Client: The target is an antibiotic biosynthesis monooxygenase family protein from Sphingomonadaceae.

Target sequence: MIQELNIVHVDPKGLTEFENAFAKARELLLHCPGCLGAGLLRSIEVAGKYLVRVDWAELSDHVDRYPASAIAPQVRALLAPHIKAIDPGHFQQVAP

Starting nanobody, numbered sequentially: QVQLVESGGGLVQAGGSLRLSCVVSGSISSNNVMGWYRQAPGKQRELVAAITSRGITNYVDSVKGRFTISKDNAKKTVYLQMNSLKPEDTADYFCNLSNLYYPGEEVWGQGTQVTVSS

Computed backbone of the complex, before any changes:
């Protein structure tokens, strides 16, 4: 299992709109082959800072299968208008 | 800045073939995905085919076995070979360059019209 963990900065004036857009994006992502889950964490310290989590069975499910899918452009259309900055990454658990 | 220029559209009889080309100006990275979309009058733009930098392809079900996406990295060109064309394939066809990690780094071409007559 691989976790996609993205630090995302969103305009503080549009937080509810972003959170609603993520809920729609999550429903789409859950239909992707190899997607095991998705979640959104809001920063306690910084308004507009979020951690976006998507769980993938394998890295190739995200980097090869997902970008070629019909779901990818829909997720982009939902989320991209809200995102001012993103720091993307993939992680593998090495300790509990 | 990256620009995309499509060509190869036109009028064709049902059962015929066309080959669309999309030339990319500017830099392409391993994180980019190239795709063909189409939009018929009064309809939403839909994905037709996509190809990743590693050559992984996908197609919408309605074109599987009839359309082939390919690329030439040296020419910075992506192709859509469209065979066994049907009137329902009539649409504006758009080239798209997207980025796996940075959703704001999406670029569209101007489109090329494909008309399939019965």
């Amino acid at each position: 299992m691989i976790q996609e963990l993205n630090i995302v900065h969103v305009d503080p004036k549009g937080l509810t709109e972003f959170e609603n857009a993520f809920a729609k994006a999550r429903e789409l992502l859950l239909h992707c082959p190899g997607c095991l889950g998705a979640g959104l964490l809001r920063s306690i310290e910084v308004a507009g800072k979020y951690l976006v989590r998507v769980d993938w069975a394998e890295l190739s499910d995200h980097v090869d299968r997902y970008p070629a899918s019909a779901i990818a452009p829909q997720v982009r259309a939902l989320l991209a208008p809200h995102i001012k900055a993103i720091d993307p990454g993939h992680f593998q658990q090495v300790a509990p | 800045q990256v620009q995309l220029v499509e060509s190869g559209g036109g009028l064709v009889q049902a059962g015929g073939s066309l080959r669309l080309s999309c030339v990319v100006s500017g830099s392409i990275s391993s994180n980019n995905v190239m795709g063909w979309y189409r939009q018929a009058p009064g309809k939403q733009r839909e994905l037709v085919a996509a190809i990743t930098s590693r050559g992984i392809t996908n197609y919408v079900d309605s074109v599987k076995g009839r359309f082939t996406i390919s690329k030439d990295n040296a020419k910075k060109t992506v192709y859509l070979q469209m065979n066994s064309l049907k009137p329902e394939d009539t649409a504006d066809y758009f080239c798209n360059l997207s980025n796996l990690y940075y959703p704001g780094e999406e670029v569209w071409g101007q489109g090329t019209q494909v008309t399939v007559s019965s």

Consultant: Every structure and verdict here comes from computation, not from measured binding.

Client: What does the nanobody do with tyrosine in place of Asn58 and proline in place of Tyr101?

Consultant: It ranks far worse. Asn58 in CDR2 hydrogen-bonds to the target's Ala68 backbone, and Tyr101 in CDR3 rests on target Pro88 and His90. The variant has no reliable pose, so the cause is unclear.

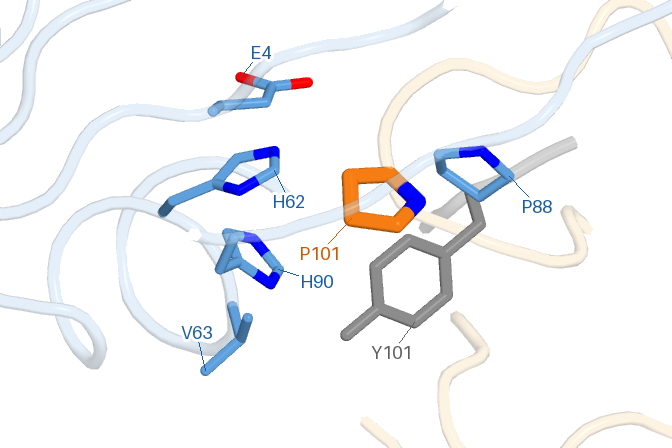
Proline in place of Tyr101 near target Pro88 and His90, with the old side chain gray, the new orange and the target blue. In every panel, a dashed line is a polar contact in that particular model; a bond that most other predictions lack is treated as absent in the text.

Client: And proline in place of Asn58, with phenylalanine in place of Leu100?

Consultant: This underperforms badly in silico. The parent's Leu100, in CDR3, lies against target His62, Val63 and Pro67, but the variant cannot be placed with confidence.

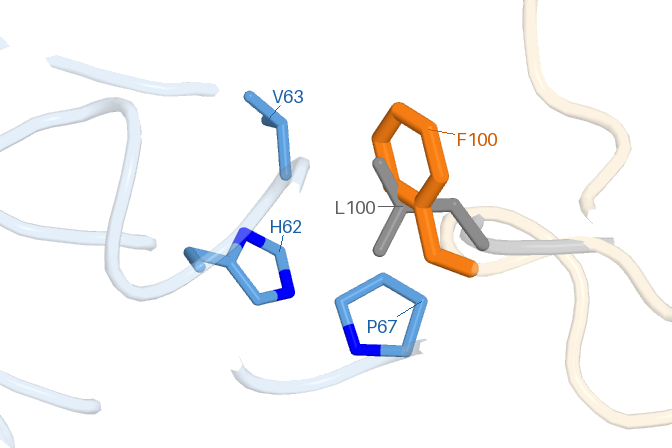
Phenylalanine in place of Leu100, with target His62, Val63 and Pro67.

Client: Aspartate in place of Asn58, and leucine in place of Pro103?

Consultant: That ranks better and becomes the parent. Asp58 still touches target Ala68, without the hydrogen bond. CDR3's Leu103 keeps proline's contact with target Ala80 but leaves Arg76, while the binder's Thr52 gains Ala68. Either mutation could be responsible.

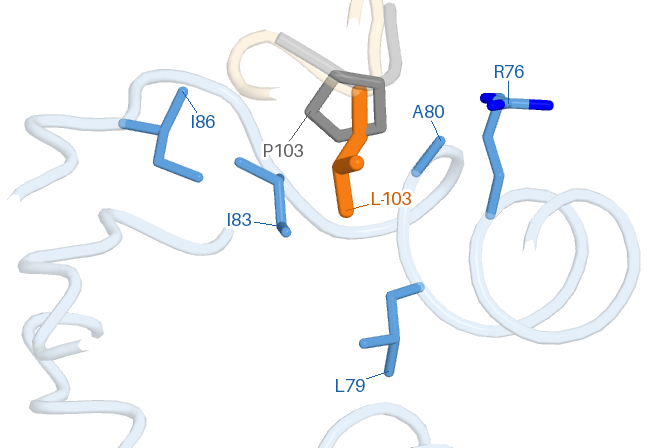
Leucine in place of Pro103, with target Arg76, Leu79 and Ala80.

Client: Serine in place of Asn32, and tryptophan in place of Ser98?

Consultant: I expect a weaker binder. Position 32 in CDR1 has no lasting target contact either way. CDR3's position 98 trades a hydrogen bond to target Arg76 for packing on Pro67, Ala72 and Arg76.

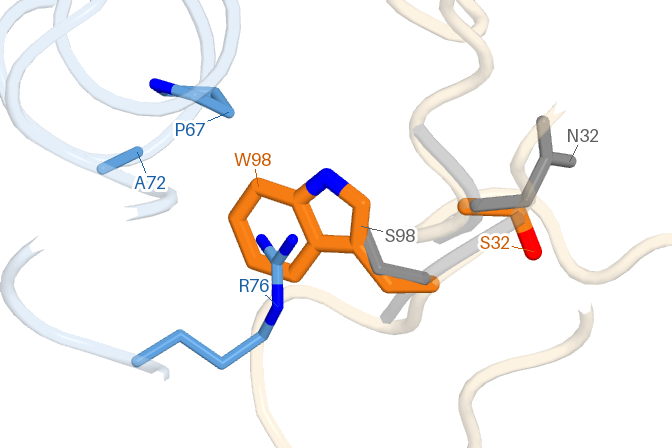
Tryptophan in place of Ser98 and serine in place of Asn32, with target Pro67, Ala72 and Arg76.

Client: Phenylalanine in place of Leu100, and methionine in place of Tyr101?

Consultant: The pair outperforms the parent in silico and is kept. Both positions retain their partners, so the new shapes may simply fit those largely nonpolar surfaces better. The binder's Leu103 shifts from target Ala80 to Leu79.

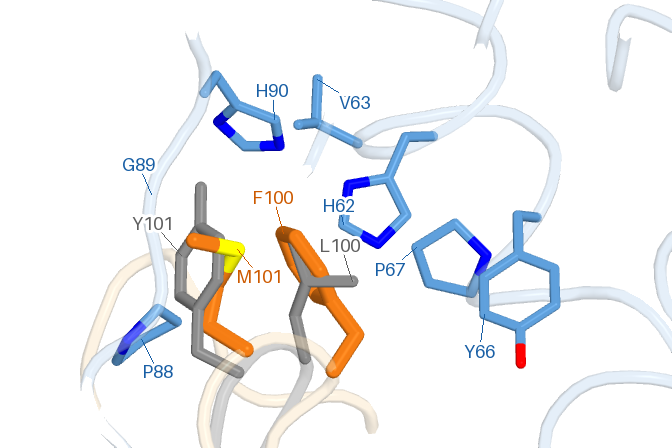
Phenylalanine in place of Leu100 and methionine in place of Tyr101, with target His62, Val63, Pro67, Pro88 and His90.

Client: Threonine in place of Ile56, and tryptophan in place of Ser98?

Consultant: These are predicted to stabilize the complex, giving a new parent. In CDR2, Ile56 only grazes target Asp64, whereas the Thr56 hydroxyl hydrogen-bonds to it, as Thr52 now does. Trp98 covers target Ala72, Pro73 and Arg76. These gains apparently outweigh losing the binder's Arg54 salt bridge to Asp64 and its Ser98 and Tyr37 hydrogen bonds to Arg76.

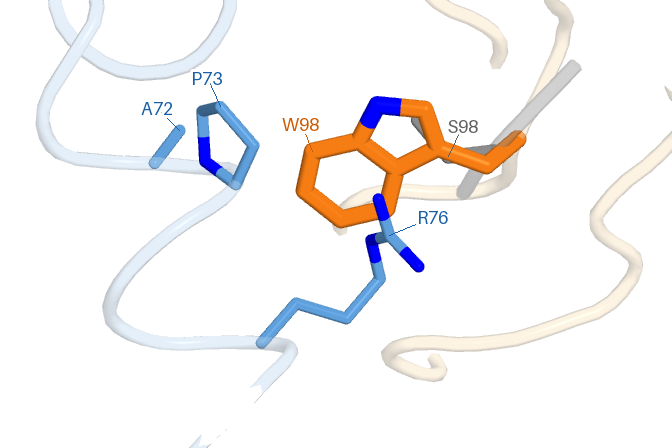
Tryptophan in place of Ser98, with target Ala72, Pro73 and Arg76.

Client: Tyrosine in place of Phe100, and arginine in place of Tyr102?

Consultant: The ranking drops steeply. Tyr100 loses target His62. Tyr102 in CDR3 lies on target Ile86 and Pro88, but arginine only brushes Ile86, perhaps because charge suits that nonpolar strand poorly.

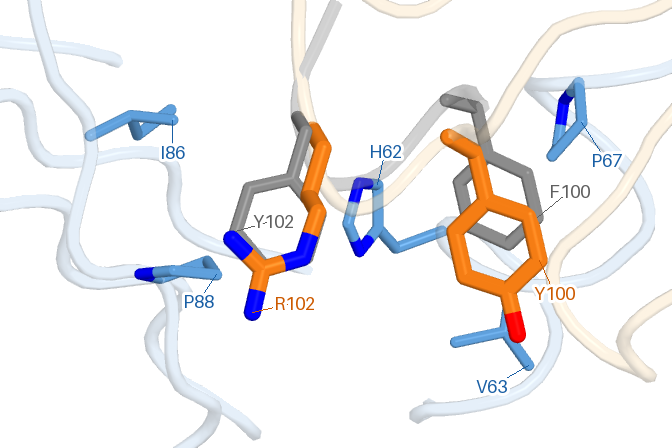
Tyrosine in place of Phe100 and arginine in place of Tyr102, with target His62, Ile86 and Pro88.

Client: Isoleucine in place of both Val33 and Leu103?

Consultant: A much weaker binder is expected. Position 33 in CDR1 keeps target Pro67, but Ile103 leaves Leu79 for Ala80 and Ile83, and the binder's Trp98 loses Pro73.

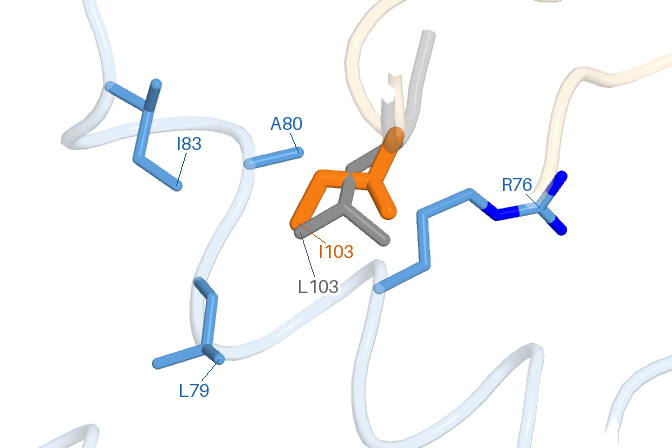
Isoleucine in place of Leu103, with target Leu79, Ala80 and Ile83.

Client: Asparagine in place of Asp58, with isoleucine in place of Leu103?

Consultant: It ranks worse, although Asn58 regains the hydrogen bond to target Ala68. Ile103 swaps target Leu79 for Ile83, and Trp98 again loses Pro73. Branching nearer the backbone may reposition CDR3.

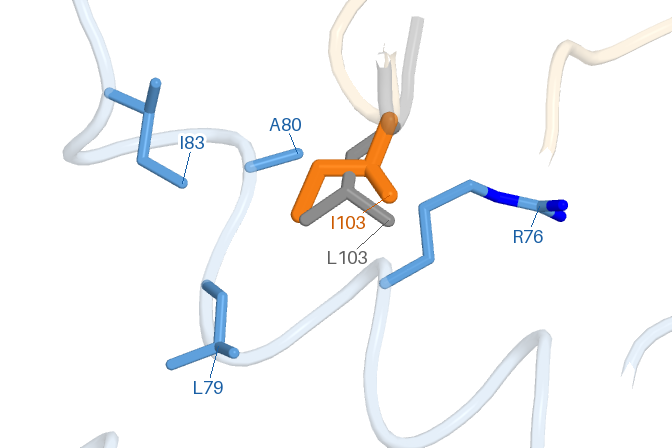
Isoleucine in place of Leu103, with target Leu79 and Ile83.

Client: Tyrosine in place of Val33, and methionine in place of Phe100?

Consultant: This is predicted to destabilize the complex severely, and no dependable pose emerges. Both original residues touch target Pro67, where tyrosine might be too bulky.

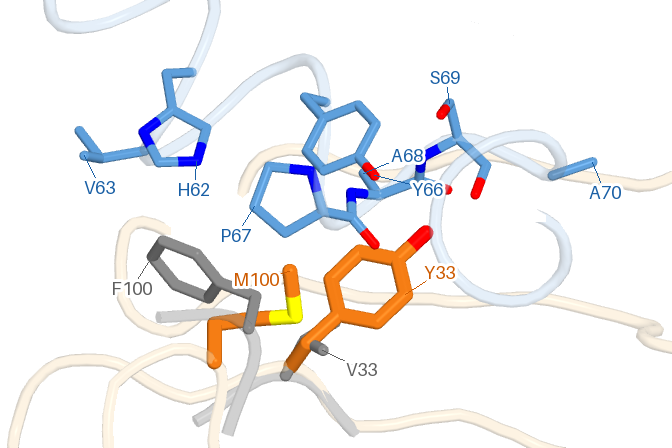
Tyrosine in place of Val33 and methionine in place of Phe100, overlaid on the parent's pose near target Val63 and Pro67.

Client: Leucine in place of Met101, and isoleucine in place of Leu103?

Consultant: The variant underperforms in silico. Leu101 keeps target Pro88 but misses His90, possibly lacking methionine's reach. Ile103 once more gives up target Leu79, now for Ala80 and Ile83.

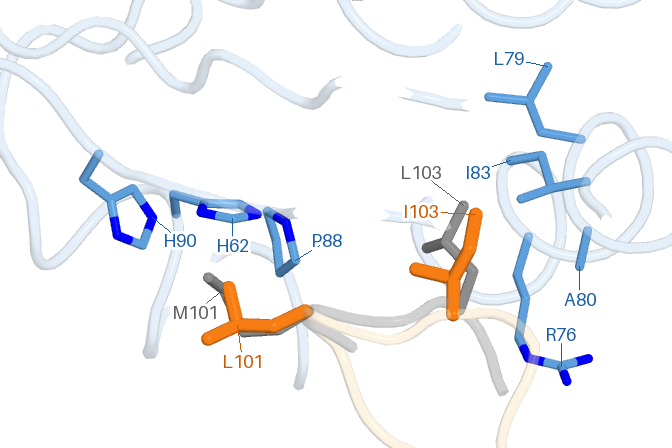
Leucine in place of Met101 and isoleucine in place of Leu103, with target Leu79, Ile83, Pro88 and His90.

Client: Threonine in place of Arg54, and methionine in place of Phe100?

Consultant: That ranks far worse. Met100 keeps phenylalanine's partners, and CDR2's position 54 goes from touching target Asp64 to hydrogen-bonding with it. However, the binder's Thr52 and Thr56 lose their bonds to Asp64, and Trp98 slips off Pro73.

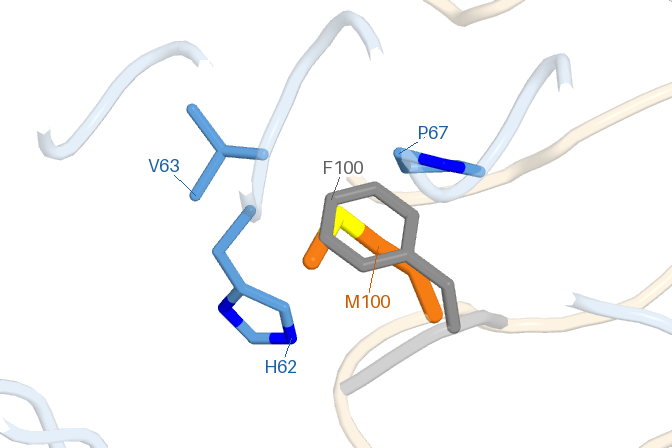
Methionine in place of Phe100, with target His62, Val63 and Pro67.

Client: Tyrosine in place of Thr52, and isoleucine in place of Met101?

Consultant: Predicted binding is much weaker, with no trustworthy pose. Thr52 nestles among target Asp64, Pro67 and Ala68, where a ring may not fit, though Ile101 could also be responsible.

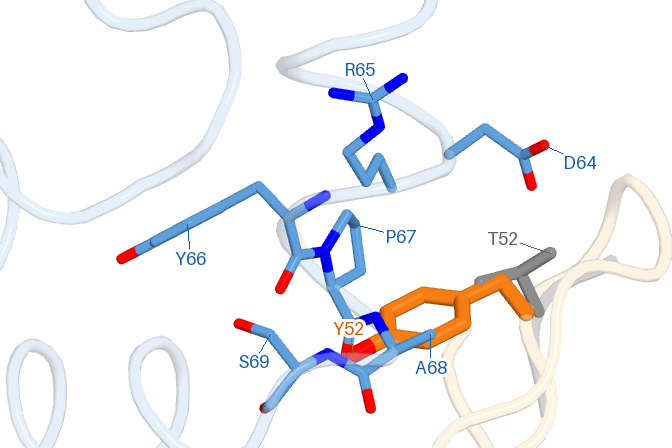
Tyrosine in place of Thr52, overlaid on the parent's pose near target Asp64, Pro67 and Ala68.

Client: Leucine in place of Asp58, and tyrosine in place of Phe100?

Consultant: In silico it underperforms by a wide margin. Leu58 adds target Ser69 to Ala68, but the binder's Leu47 and Ala50 lose Ala70 and Ala68, and Thr52 its Asp64 bond. Tyr100 again misses target His62, suggesting its hydroxyl fits poorly.

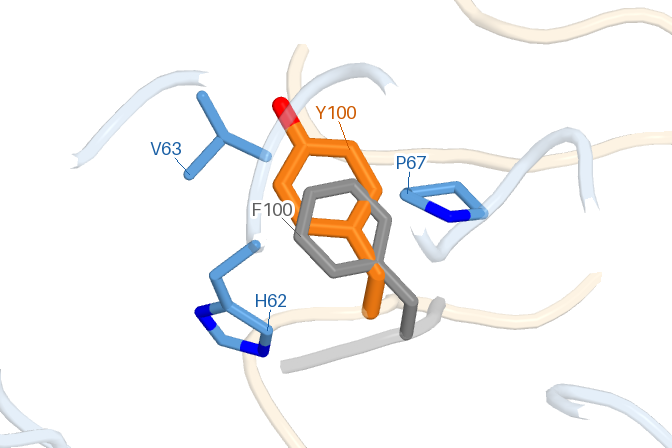
Tyrosine in place of Phe100, with target His62, Val63 and Pro67.

Client: Valine in place of Thr52, and aspartate in place of Glu106?

Consultant: The ranking is essentially level, and the parent stays. Val52 keeps target Pro67 and Ala68. The threonine hydrogen bonds to target Asp64 vanish, but the returning Arg54 salt bridge may compensate. In CDR3, Asp106 preserves glutamate's salt bridge to target Arg76.

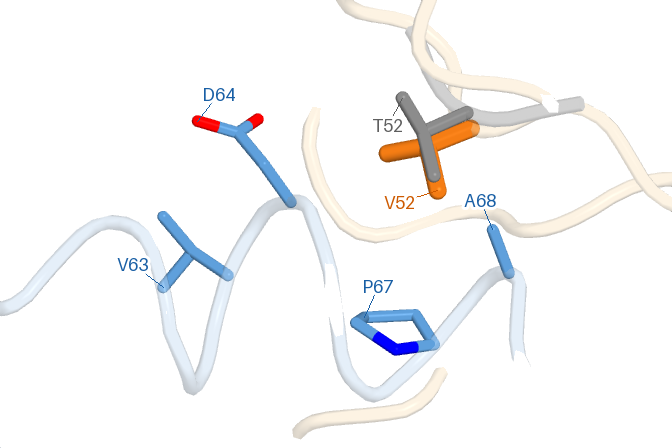
Valine in place of Thr52, with target Asp64, Pro67 and Ala68.

Client: Aspartate in place of Tyr102, and phenylalanine in place of Leu103?

Consultant: It ranks worse. Phe103 spreads over target Arg76, Leu79, Ala80, Ile83 and Ile86, with a backbone hydrogen bond to Arg76. Yet Asp102, charged like the earlier arginine, loses target Pro88 and scarcely meets Ile86, while Trp98 loses Pro73.

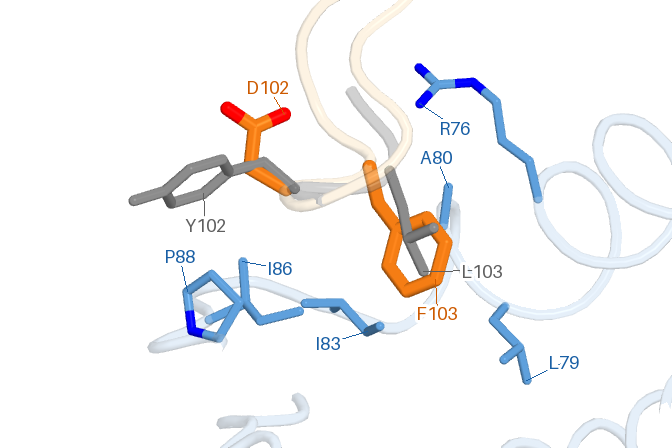
Aspartate in place of Tyr102 and phenylalanine in place of Leu103, with target Arg76, Leu79, Ile86 and Pro88.

Client: Serine in place of Met101, and tyrosine in place of Leu103?

Consultant: Strong destabilization is predicted. Little Ser101 misses target His90. Tyr103 reaches target Arg76, Ala80, Ile83 and Ile86 but abandons Leu79, and Trp98 again comes off Pro73.

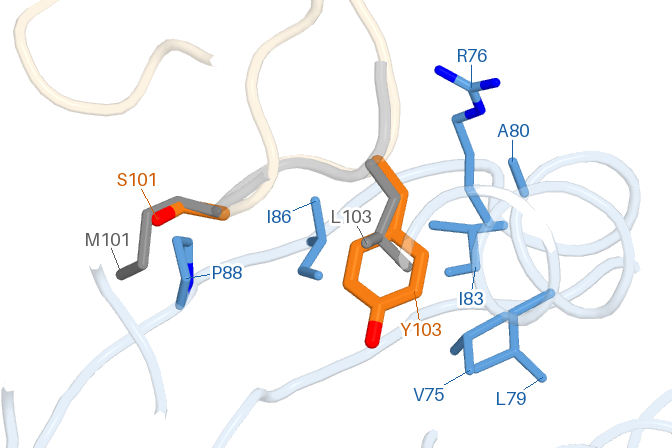
Serine in place of Met101 and tyrosine in place of Leu103, with target Leu79, Ile83 and Pro88.

Client: Isoleucine in place of Thr57, and glutamate in place of Asp58?

Consultant: This ranks far worse. Position 57 in CDR2 loses a faint contact with target Ala68, which Glu58 retains. Trp98 exchanges target Pro73 for Pro67, and Thr52 packs less on Asp64, but these shifts hardly explain so large a drop.

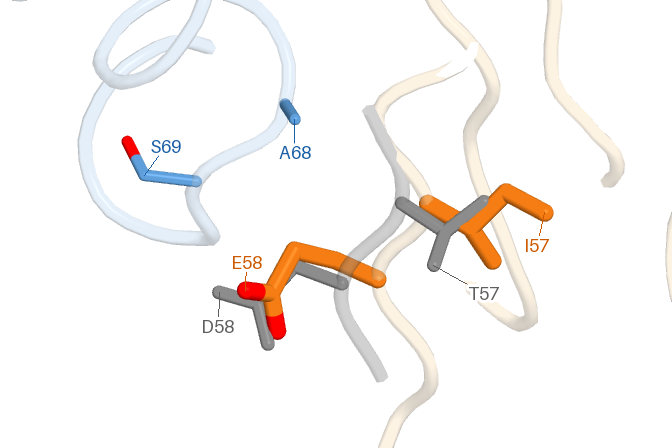
Isoleucine in place of Thr57 and glutamate in place of Asp58, with target Ala68 and Ser69.

Client: Which design is best overall?

Consultant: The one carrying Thr56, Asp58, Trp98, Phe100, Met101 and Leu103. It ranks far better than the start, with a confidently predicted interface.

Final sequence: QVQLVESGGGLVQAGGSLRLSCVVSGSISSNNVMGWYRQAPGKQRELVAAITSRGTTDYVDSVKGRFTISKDNAKKTVYLQMNSLKPEDTADYFCNLWNFMYLGEEVWGQGTQVTVSS

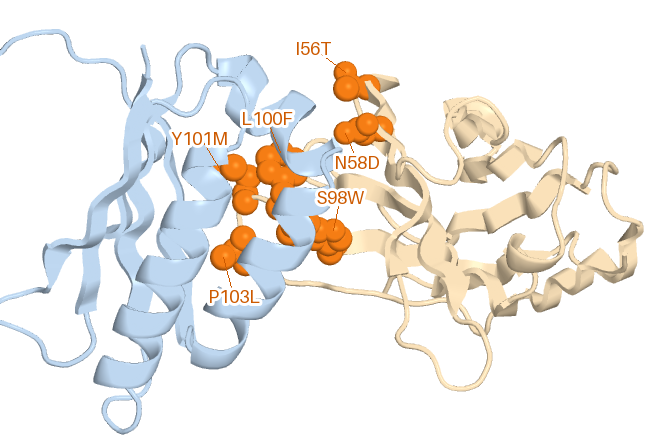
The final complex, with the target pale blue, the nanobody pale orange and mutated side chains as orange spheres.

Client: What does this target want from a binder?

Consultant: The predictions favor a largely hydrophobic CDR3: Phe100 on target His62, Val63 and Pro67, Met101 reaching Pro88 and His90, Tyr102 on Ile86 and Pro88, and Leu103 on Leu79. Trp98 looks best when it covers target Pro73, a contact many poorer variants lose.

They also favor an acid at binder position 106 facing target Arg76, hydrogen-bond donors or positive charge in CDR2 facing Asp64, and compact residues at 33, 52 and 58 around Pro67 and Ala68.

They disfavor bulk at those compact positions, charge at 102, tyrosine or methionine at 100, and isoleucine or aromatic rings at 103. Because mutations come in pairs, each individual preference remains an inference.